# Reading a minibinder interface on CmtR

The target is CmtR, a helix-turn-helix transcriptional regulator, and the starting design is a 94-residue minibinder.

Target sequence: MLTCEKRESALARLGRALADPTRCRILVALLDDVCYPGELASRLGLTRSNVSNHLSCLRGCGLVVATYEGRQVRYALADAHLARALGELVQVVLAVDTDQPCVDDPAPSKAGTAR

Starting binder: GETISYQDENGLFEMFLDENGKLEGMDYESIDPNLPPFVHVNFPEPVKVSEKDKEKIVEILKDARKSKTPEEFVRRLRERLKKYLGVPFTINAN

This is the structural model for those sequences.
Amino acid sequence: MLTCEKRESALARLGRALADPTRCRILVALLDDVCYPGELASRLGLTRSNVSNHLSCLRGCGLVVATYEGRQVRYALADAHLARALGELVQVVLAVDTDQPCVDDPAPSKAGTAR
Amino acid sequence: GETISYQDENGLFEMFLDENGKLEGMDYESIDPNLPPFVHVNFPEPVKVSEKDKEKIVEILKDARKSKTPEEFVRRLRERLKKYLGVPFTINAN
């Protein structure tokens, strides 16, 4: 039972991280071995600050790890199972029109100002 | 945008400026076990900063690095930045 509660909590944490489209783009880029914040920013068309903010959130959720390399920090997905799962998740075809909001979709203005 | 970097044996500090030269965020990465390994400061409203302001912000960070625990570091950083800048910001440390 304790293990089940930890797995459910981990899934919920992952779900909250995935609810932001920008974090999804960052996670996919990390899956493709784009490891440096500057490269993430340029490839995804994001500001360096925006990338740093999302990476900080992903670190806090336990989804990424960072390695200090002096002039820059290298990021990677925290776990191989996570990488494999994300690789499968991006293949999923939804049975609904994705233009319609989901019940729990965050409000656009709040999503933009949440840390 | 421009990134201004400072590196020493204790870590890496970066300030992120927007297209207008305003401060929109800061990162600090540390190898000191008494400090948070990664800290991100976000400014929802970018802040106009002079060269003197940038120097003062670096001074505030260096003073916060004198902390003996990660919690003390965050408290000192938040207090000093709030007093000096007087604008909203958030700190994420892990």
């Amino acid at each position: 039972m304790l293990t089940c509660e930890k797995r459910e909590s981990a899934l919920a944490r992952l779900g909250r991280a995935l609810a932001d489209p920008t974090r999804c783009r960052i996670l996919v880029a990390l899956l493709d071995d784009v490891c440096y914040p500057g490269e993430l920013a340029s490839r995804l068309g994001l500001t360096r600050s925006n990338v740093s903010n999302h990476l900080s959130c992903l670190r806090g959720c336990g989804l990424v790890v960072a390695t200090y390399e002096g002039r820059q920090v290298r990021y990677a997905l925290a776990d191989a199972h996570l990488a494999r799962a994300l690789g499968e998740l991006v293949q999923v075809v939804l049975a609904v029109d994705t233009d319609q909001p989901c019940v729990d979709d965050p409000a656009p203005s709040k999503a933009g100002t949440a840390r | 945008g421009e990134t201004i970097s400072y590196q020493d044996e204790n870590g890496l500090f970066e300030m992120f400026l927007d297209e207008n030269g305003k401060l929109e965020g800061m990162d600090y990465e540390s190898i000191d076990p008494n400090l948070p390994p990664f800290v991100h400061v976000n400014f929802p409203e970018p802040v106009k900063v002079s060269e003197k302001d940038k120097e003062k912000i670096v001074e505030i960070l260096k003073d916060a690095r004198k902390s003996k625990t990660p919690e003390e570091f965050v408290r000192r950083l938040r207090e000093r930045l709030k007093k000096y800048l007087g604008v909203p910001f958030t700190i994420n440390a892990n």

The binder lays a five-stranded sheet against the target. On the helical part of the site, binder E14 forms a salt bridge with target R48, while binder F16, E24, D27 and H40 cover the stretch from R48 to S56. Binder F38 and the terminal N94 reach target R59. Toward the target's strands and the loop between them, binder Q7 meets G70 and R71, E29 meets V73, and I31 meets Y68.

All structures and effects described here are computed predictions, evaluated at the interface rather than measured. Each design is made from the baseline, the best design so far, and compared with it. Mutations are always in the binder, and the residues they contact belong to the target.

## N92S

N92, on the binder's fifth strand, only grazes target N53 and S56. With serine here, the ranking is essentially unchanged, and the starting design remains the baseline. S92 still brushes S56, while binder E29 gains polar contacts and N94 loosens its hold on target R59. These shifts may offset one another.

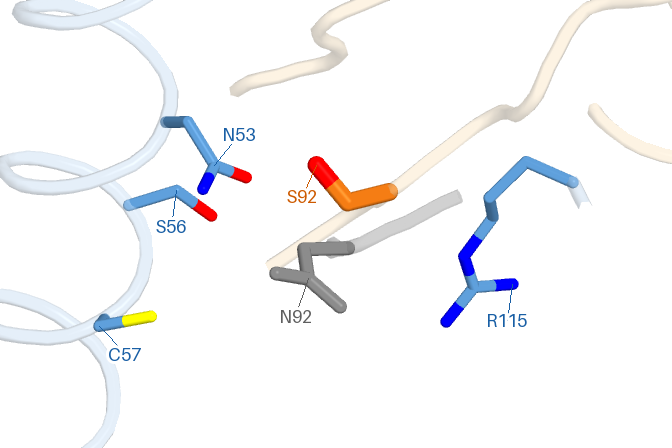
N92S near target N53, S56 and C57, with the old side chain gray, the new one orange and target residues blue. In every panel, a dashed line is a polar contact in that particular model; some don't hold up in repeat predictions, and the text doesn't count them.

## Q7W

Q7, on the first strand, rests against target G70 and R71. Tryptophan is expected to enhance affinity, and this design becomes the baseline. W7 touches the same residues, and binder L12 now settles against Y68 and R71. The broad indole probably covers this loop better than a flexible amide can.

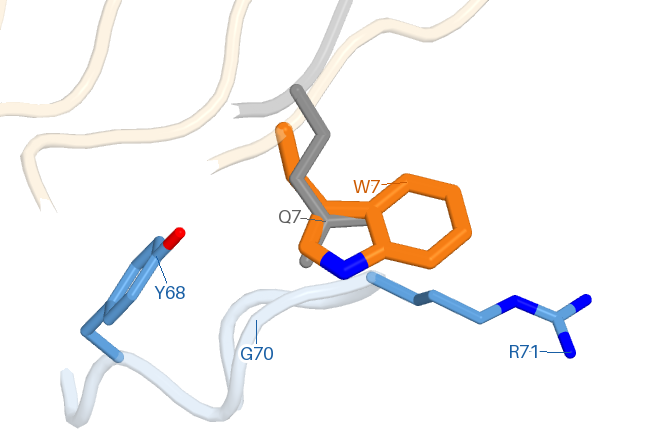
Q7W with target Y68, G70 and R71.

## F16Y/N42K

F16, on the second strand, lies against target R48 and S49, and N42, on the fourth, skims S49. The pair ranks far lower, and the prediction cannot place the binder reliably. An added hydroxyl or a long positive side chain may be hard to fit around S49, but their effects cannot be separated.

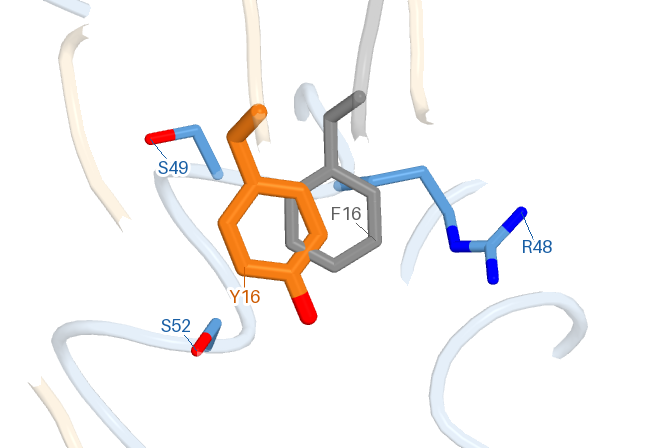
F16Y with target R48, S49 and S52.

## H40Y

H40, on the fourth strand, sits against target S49, S52 and N53. Tyrosine is expected to reduce affinity, so histidine stays. Y40 hydrogen-bonds to the side chain and backbone of S49 and keeps touching S52 and N53. The contacts alone do not explain the loss, though the larger ring may fit less well against this helix.

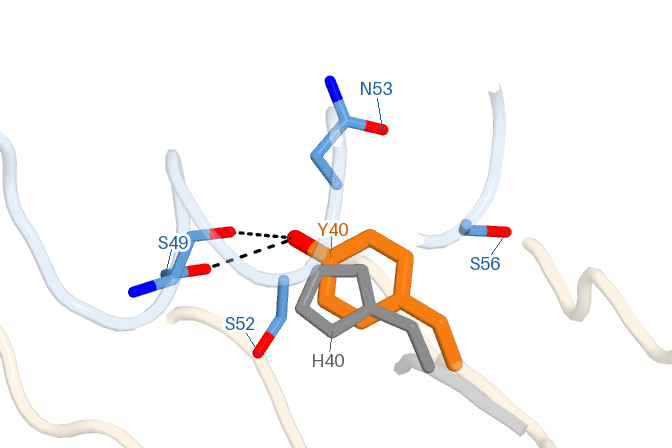
H40Y with target S49, S52, N53 and S56.

## L12K/F38K

L12, on the second strand, nestles against target Y68, R71 and Q72, while F38, on the fourth, covers S56 and R59. The modelled interface deteriorates sharply, leaving no dependable binding arrangement. Both mutations put a positive charge where a hydrophobic group lay beside an arginine, so either could be responsible.

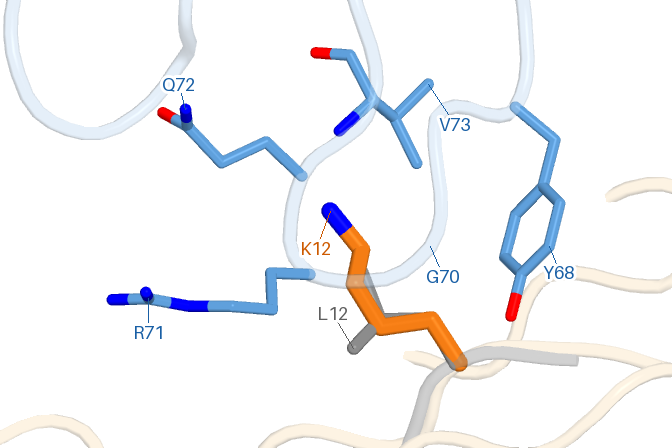
L12K, overlaid on the baseline pose, with target Y68 and G70 through V73.

## L12A

Here only L12 changes, shortening the side chain that meets target Y68, R71 and Q72. This design ranks far lower, again with the binder's position uncertain. Alanine adds no charge, so the likely cause is the loss of nonpolar bulk against the tyrosine ring and its neighbors.

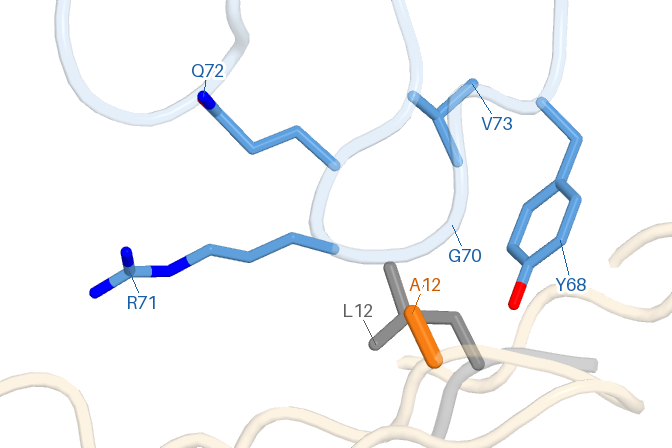
L12A with target Y68 and G70 through V73.

## L12Q/E24R/D27P

Besides L12 at target Y68, R71 and Q72, this design alters the third strand, where E24 touches S49 and D27 bonds with R48 and S52. The combination is expected to hurt severely, and no trustworthy pose emerges. Glutamine is more polar than leucine, arginine reverses a charge near R48, and proline removes a carboxylate and disrupts strand hydrogen bonding. Any of these could contribute.

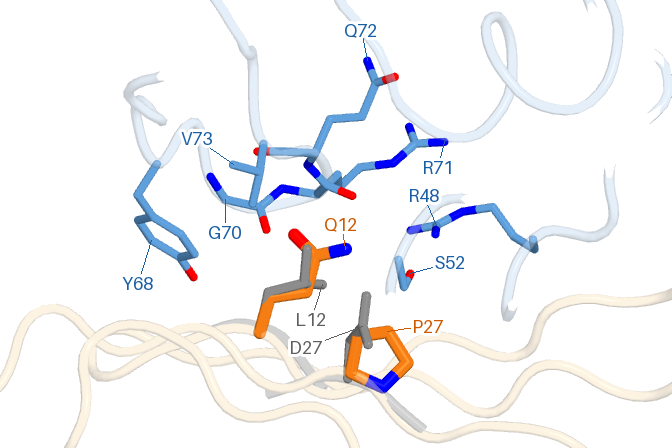
L12Q and D27P, overlaid on the baseline pose, with target R48, S52, Y68 and R71.

## E29Y

E29, on the third strand, forms a salt bridge with target R59, touches V73 and hydrogen-bonds to Y75. With tyrosine the modelled interface improves, giving a new baseline. Y29 gives up the salt bridge but keeps the hydrogen bond and lies against both V73 and Y75. On this fairly nonpolar patch, an aromatic ring with a polar tip seems worth more than a charge pair.

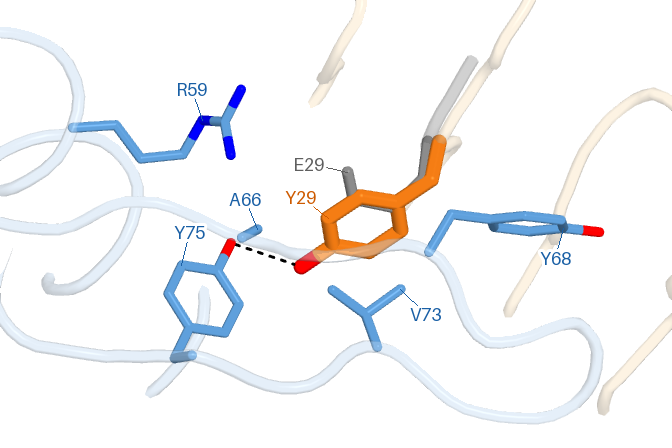
E29Y with target R59, Y68, V73 and Y75.

## F38T

F38 spreads its ring over target S56 and R59. The threonine design ranks lower and is set aside. T38 touches R59 and hydrogen-bonds to it, but no longer covers S56, and binder G11 loses a backbone bond to Y68. A small polar group apparently cannot replace the ring's surface.

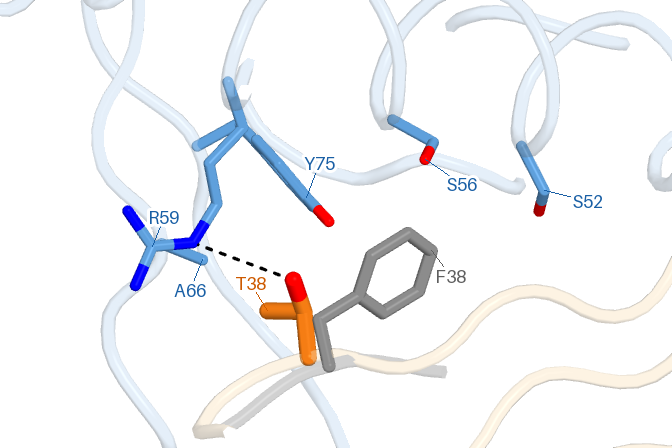
F38T with target S52, S56 and R59.

## E14A/N94S

E14, on the second strand, pairs with target R48, and N94 hydrogen-bonds to S56 and R59. A large drop in affinity is predicted. A14 makes no lasting contact, and S94 keeps only the link to R59. Polar anchors weaken at both ends of the helix, and neither mutation can be blamed alone.

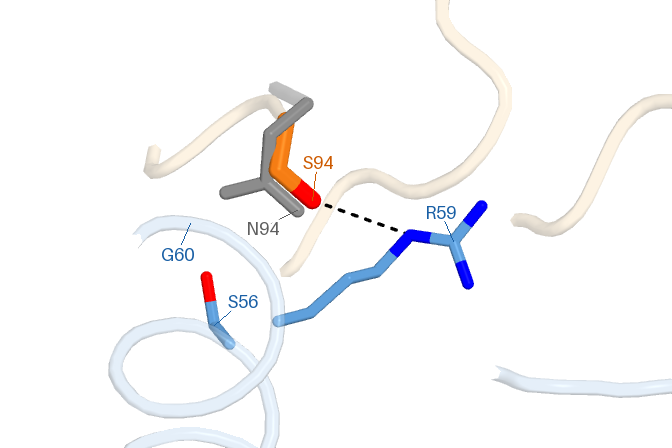
N94S with target S56, R59 and G60.

## L12I/I31R/R65K

L12 contacts target Y68, R71 and Q72, and I31, in a binder loop, leans on Y68. R65, in the binder's first helix, makes no regular contact with the target. Together these mutations are expected to help, and all are carried forward.

I12 keeps the leucine's partners, and K65 stays off the interface. R31 still touches Y68, which now forms hydrogen bonds with the backbone of binder residues 29 to 31 instead of D8 and G11. This suggests better pairing between the edges of the two sheets, although no single mutation can take the credit.

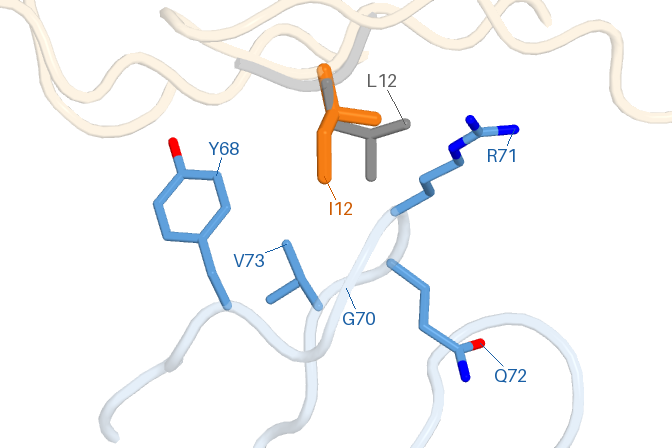
L12I with target Y68 and G70 through V73.

## D27N

D27 forms a salt bridge with target R48 and a hydrogen bond with S52. Asparagine ranks far lower, so aspartate is retained. N27 keeps the bond to S52 but loses the salt bridge, and binder N92 lets go of N53. Since the two side chains are nearly the same shape, the negative charge is probably what matters.

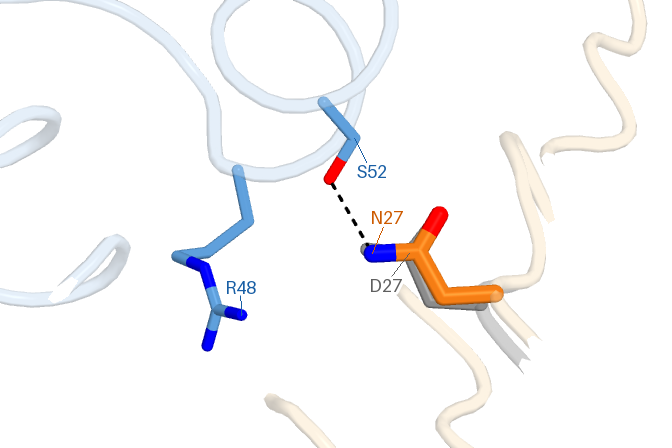
D27N with target R48 and S52.

## F16H/H40F

F16 touches target R48 and S49. H40 rests on S49, S52 and N53, and in this baseline also hydrogen-bonds to S49. Swapping the rings makes the modelled interface much worse. H16 touches only R48, and F40 keeps its neighbors but cannot make histidine's hydrogen bonds. Binder E24 and N42 also lose bonds to S49, suggesting that one or both mutations unsettle the network around that serine.

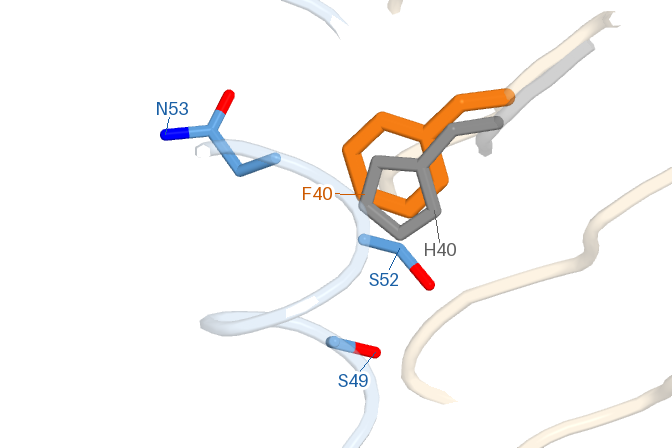
H40F with target S49, S52 and N53.

## F38N

The ring of F38, against target S56 and R59, now gives way to an amide. This is expected to reduce affinity, and the baseline stands. N38 reaches only R59, while binder D27 loses its salt bridge and H40 its bonds to S49. As with threonine, a smaller polar residue seems to support the binder less well on the helix.

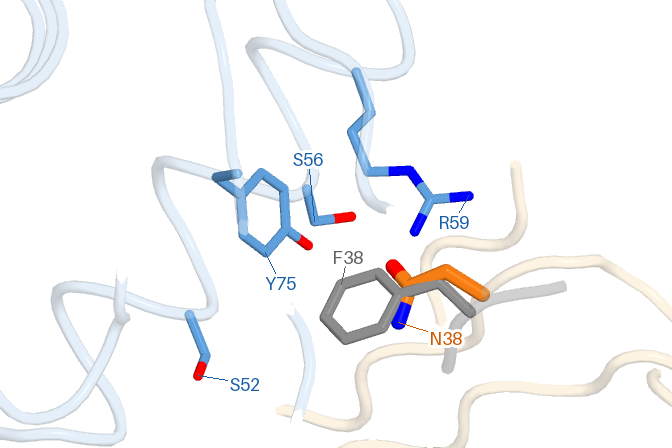
F38N with target S52, S56 and R59.

## W7Q

W7 now lies against target R71, and this mutation restores the original glutamine. The reversion ranks lower, so tryptophan stays. Q7 still touches R71 and even adds a hydrogen bond to the G70 backbone. The result agrees with Q7W: broad aromatic contact appears more useful here than an extra polar bond.

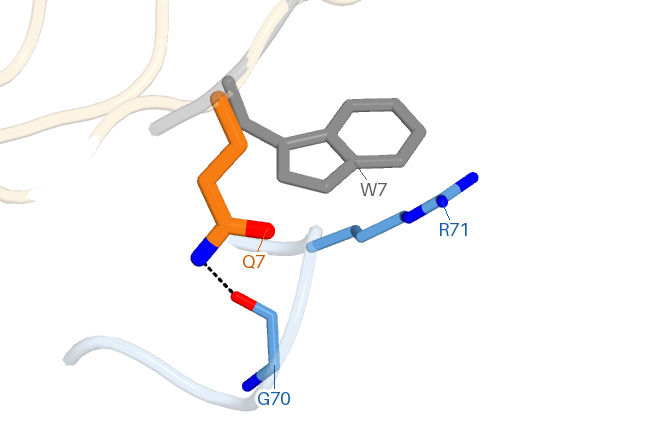
W7Q with target G70 and R71.

## Y84E/N92S

Y84, in the binder's second helix, has no consistent contact with the target, while N92 now hydrogen-bonds to N53. The modelled interface improves, and both mutations enter the baseline. S92 bonds to S56 instead, and binder N94 now meets R59 through its backbone and touches G60. E84 remains off the interface. N92S made little difference earlier, so the gain could reflect the changed background, an indirect effect of Y84E, or both.

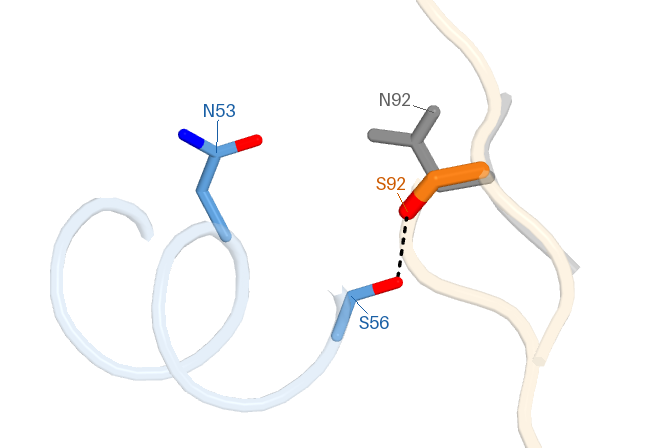
N92S with target N53 and S56.

## G25S

G25, on the third strand, makes only glancing contact with target S49. Serine is expected to hurt substantially, and glycine is kept. S25 gains a hydrogen bond to S49, but neighboring E24 loses its bonds to R48 and S49. Glycine probably leaves the room needed for this strand to approach the helix closely.

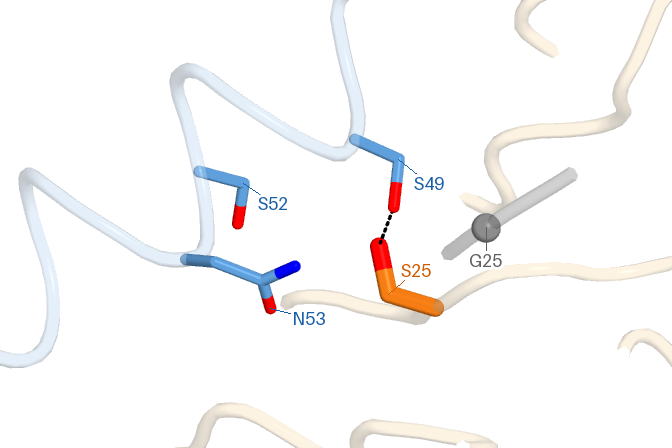
G25S with target S49, S52 and N53.

## W7K/Y29E/R31A

W7 rests on target R71, and Y29 lies against Y68, V73 and Y75. R31 also touches Y68 and, like Y29, bonds to it through the backbone. This design ranks far below the baseline. K7 touches G70 instead of R71, E29 retains V73 and Y75 but loses Y68, and A31 drops out of contact. Lost aromatic surface and lost backbone pairing probably add up, in unknown shares.

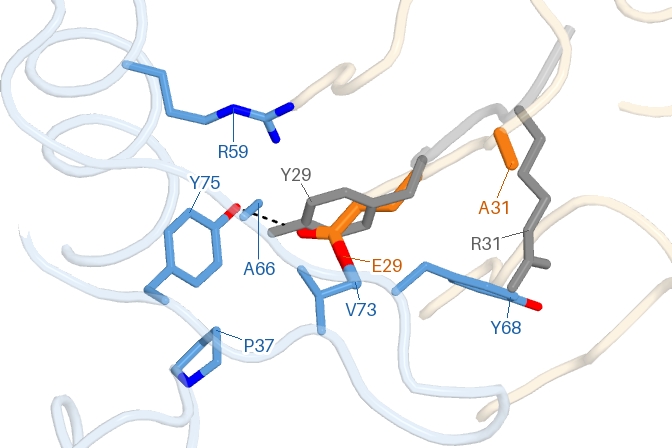
Y29E and R31A with target Y68, V73 and Y75.

## Y29W

Y29 contacts target Y68, V73 and Y75, with hydrogen bonds to both tyrosines. Tryptophan is predicted to lower affinity, so tyrosine stays. W29 makes the same set of contacts, which leaves the decline unexplained. The bulkier ring may simply fit less comfortably.

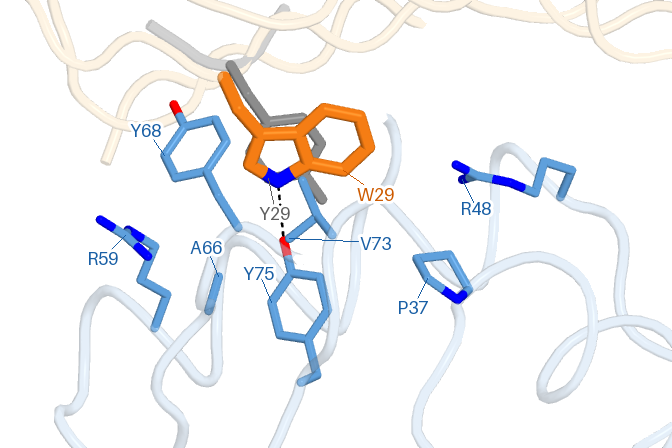
Y29W with target Y68, V73 and Y75.

## The resulting design

The best design carries Q7W/L12I/E29Y/I31R/R65K/Y84E/N92S. It ranks far above the start, and its interface is predicted with confidence.

Final binder: GETISYWDENGIFEMFLDENGKLEGMDYYSRDPNLPPFVHVNFPEPVKVSEKDKEKIVEILKDAKKSKTPEEFVRRLRERLKKELGVPFTISAN

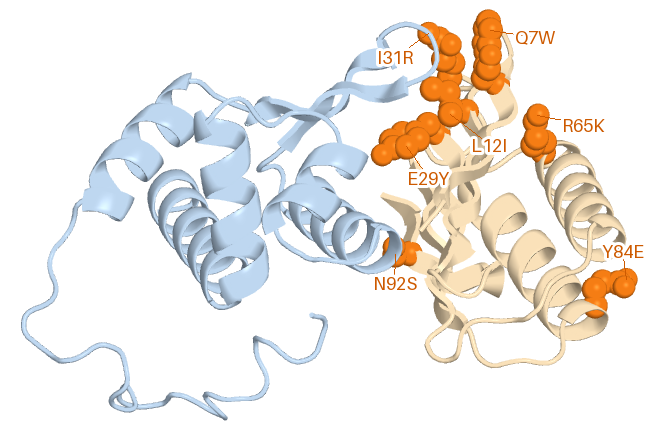
The whole final complex, with the target pale blue, the binder pale orange and side chains that differ from the start as orange spheres.

## What CmtR wants from a binder

Along the target's strands and loop, the predictions favor well-fitted nonpolar surface. That means tryptophan at binder position 7 against R71, leucine or isoleucine at 12 against Y68, R71 and Q72, and tyrosine at 29 over V73 and Y75. The best design also pairs the backbone of residues 29 to 31 with target Y68.

Along the helix, they favor negative charge facing target R48, most clearly from binder D27, with E14 likely assisting. Around target S49, they favor the compact H40 and a glycine at 25, which accompanies close bonding by E24. F38 supplies a ring over target S56 and R59, with S92 and N94 adding hydrogen bonds nearby. F16 and N42 are reasonable to keep, though they were changed only in combinations.

The predictions argue against shrinking position 12 or 38, neutralizing D27, adding a side chain at 25, or enlarging the rings at 29 and 40. At positions 7, 25, 38 and 40, designs gain a hydrogen bond yet rank lower, so a new bond should be weighed against the fit and the contacts it displaces.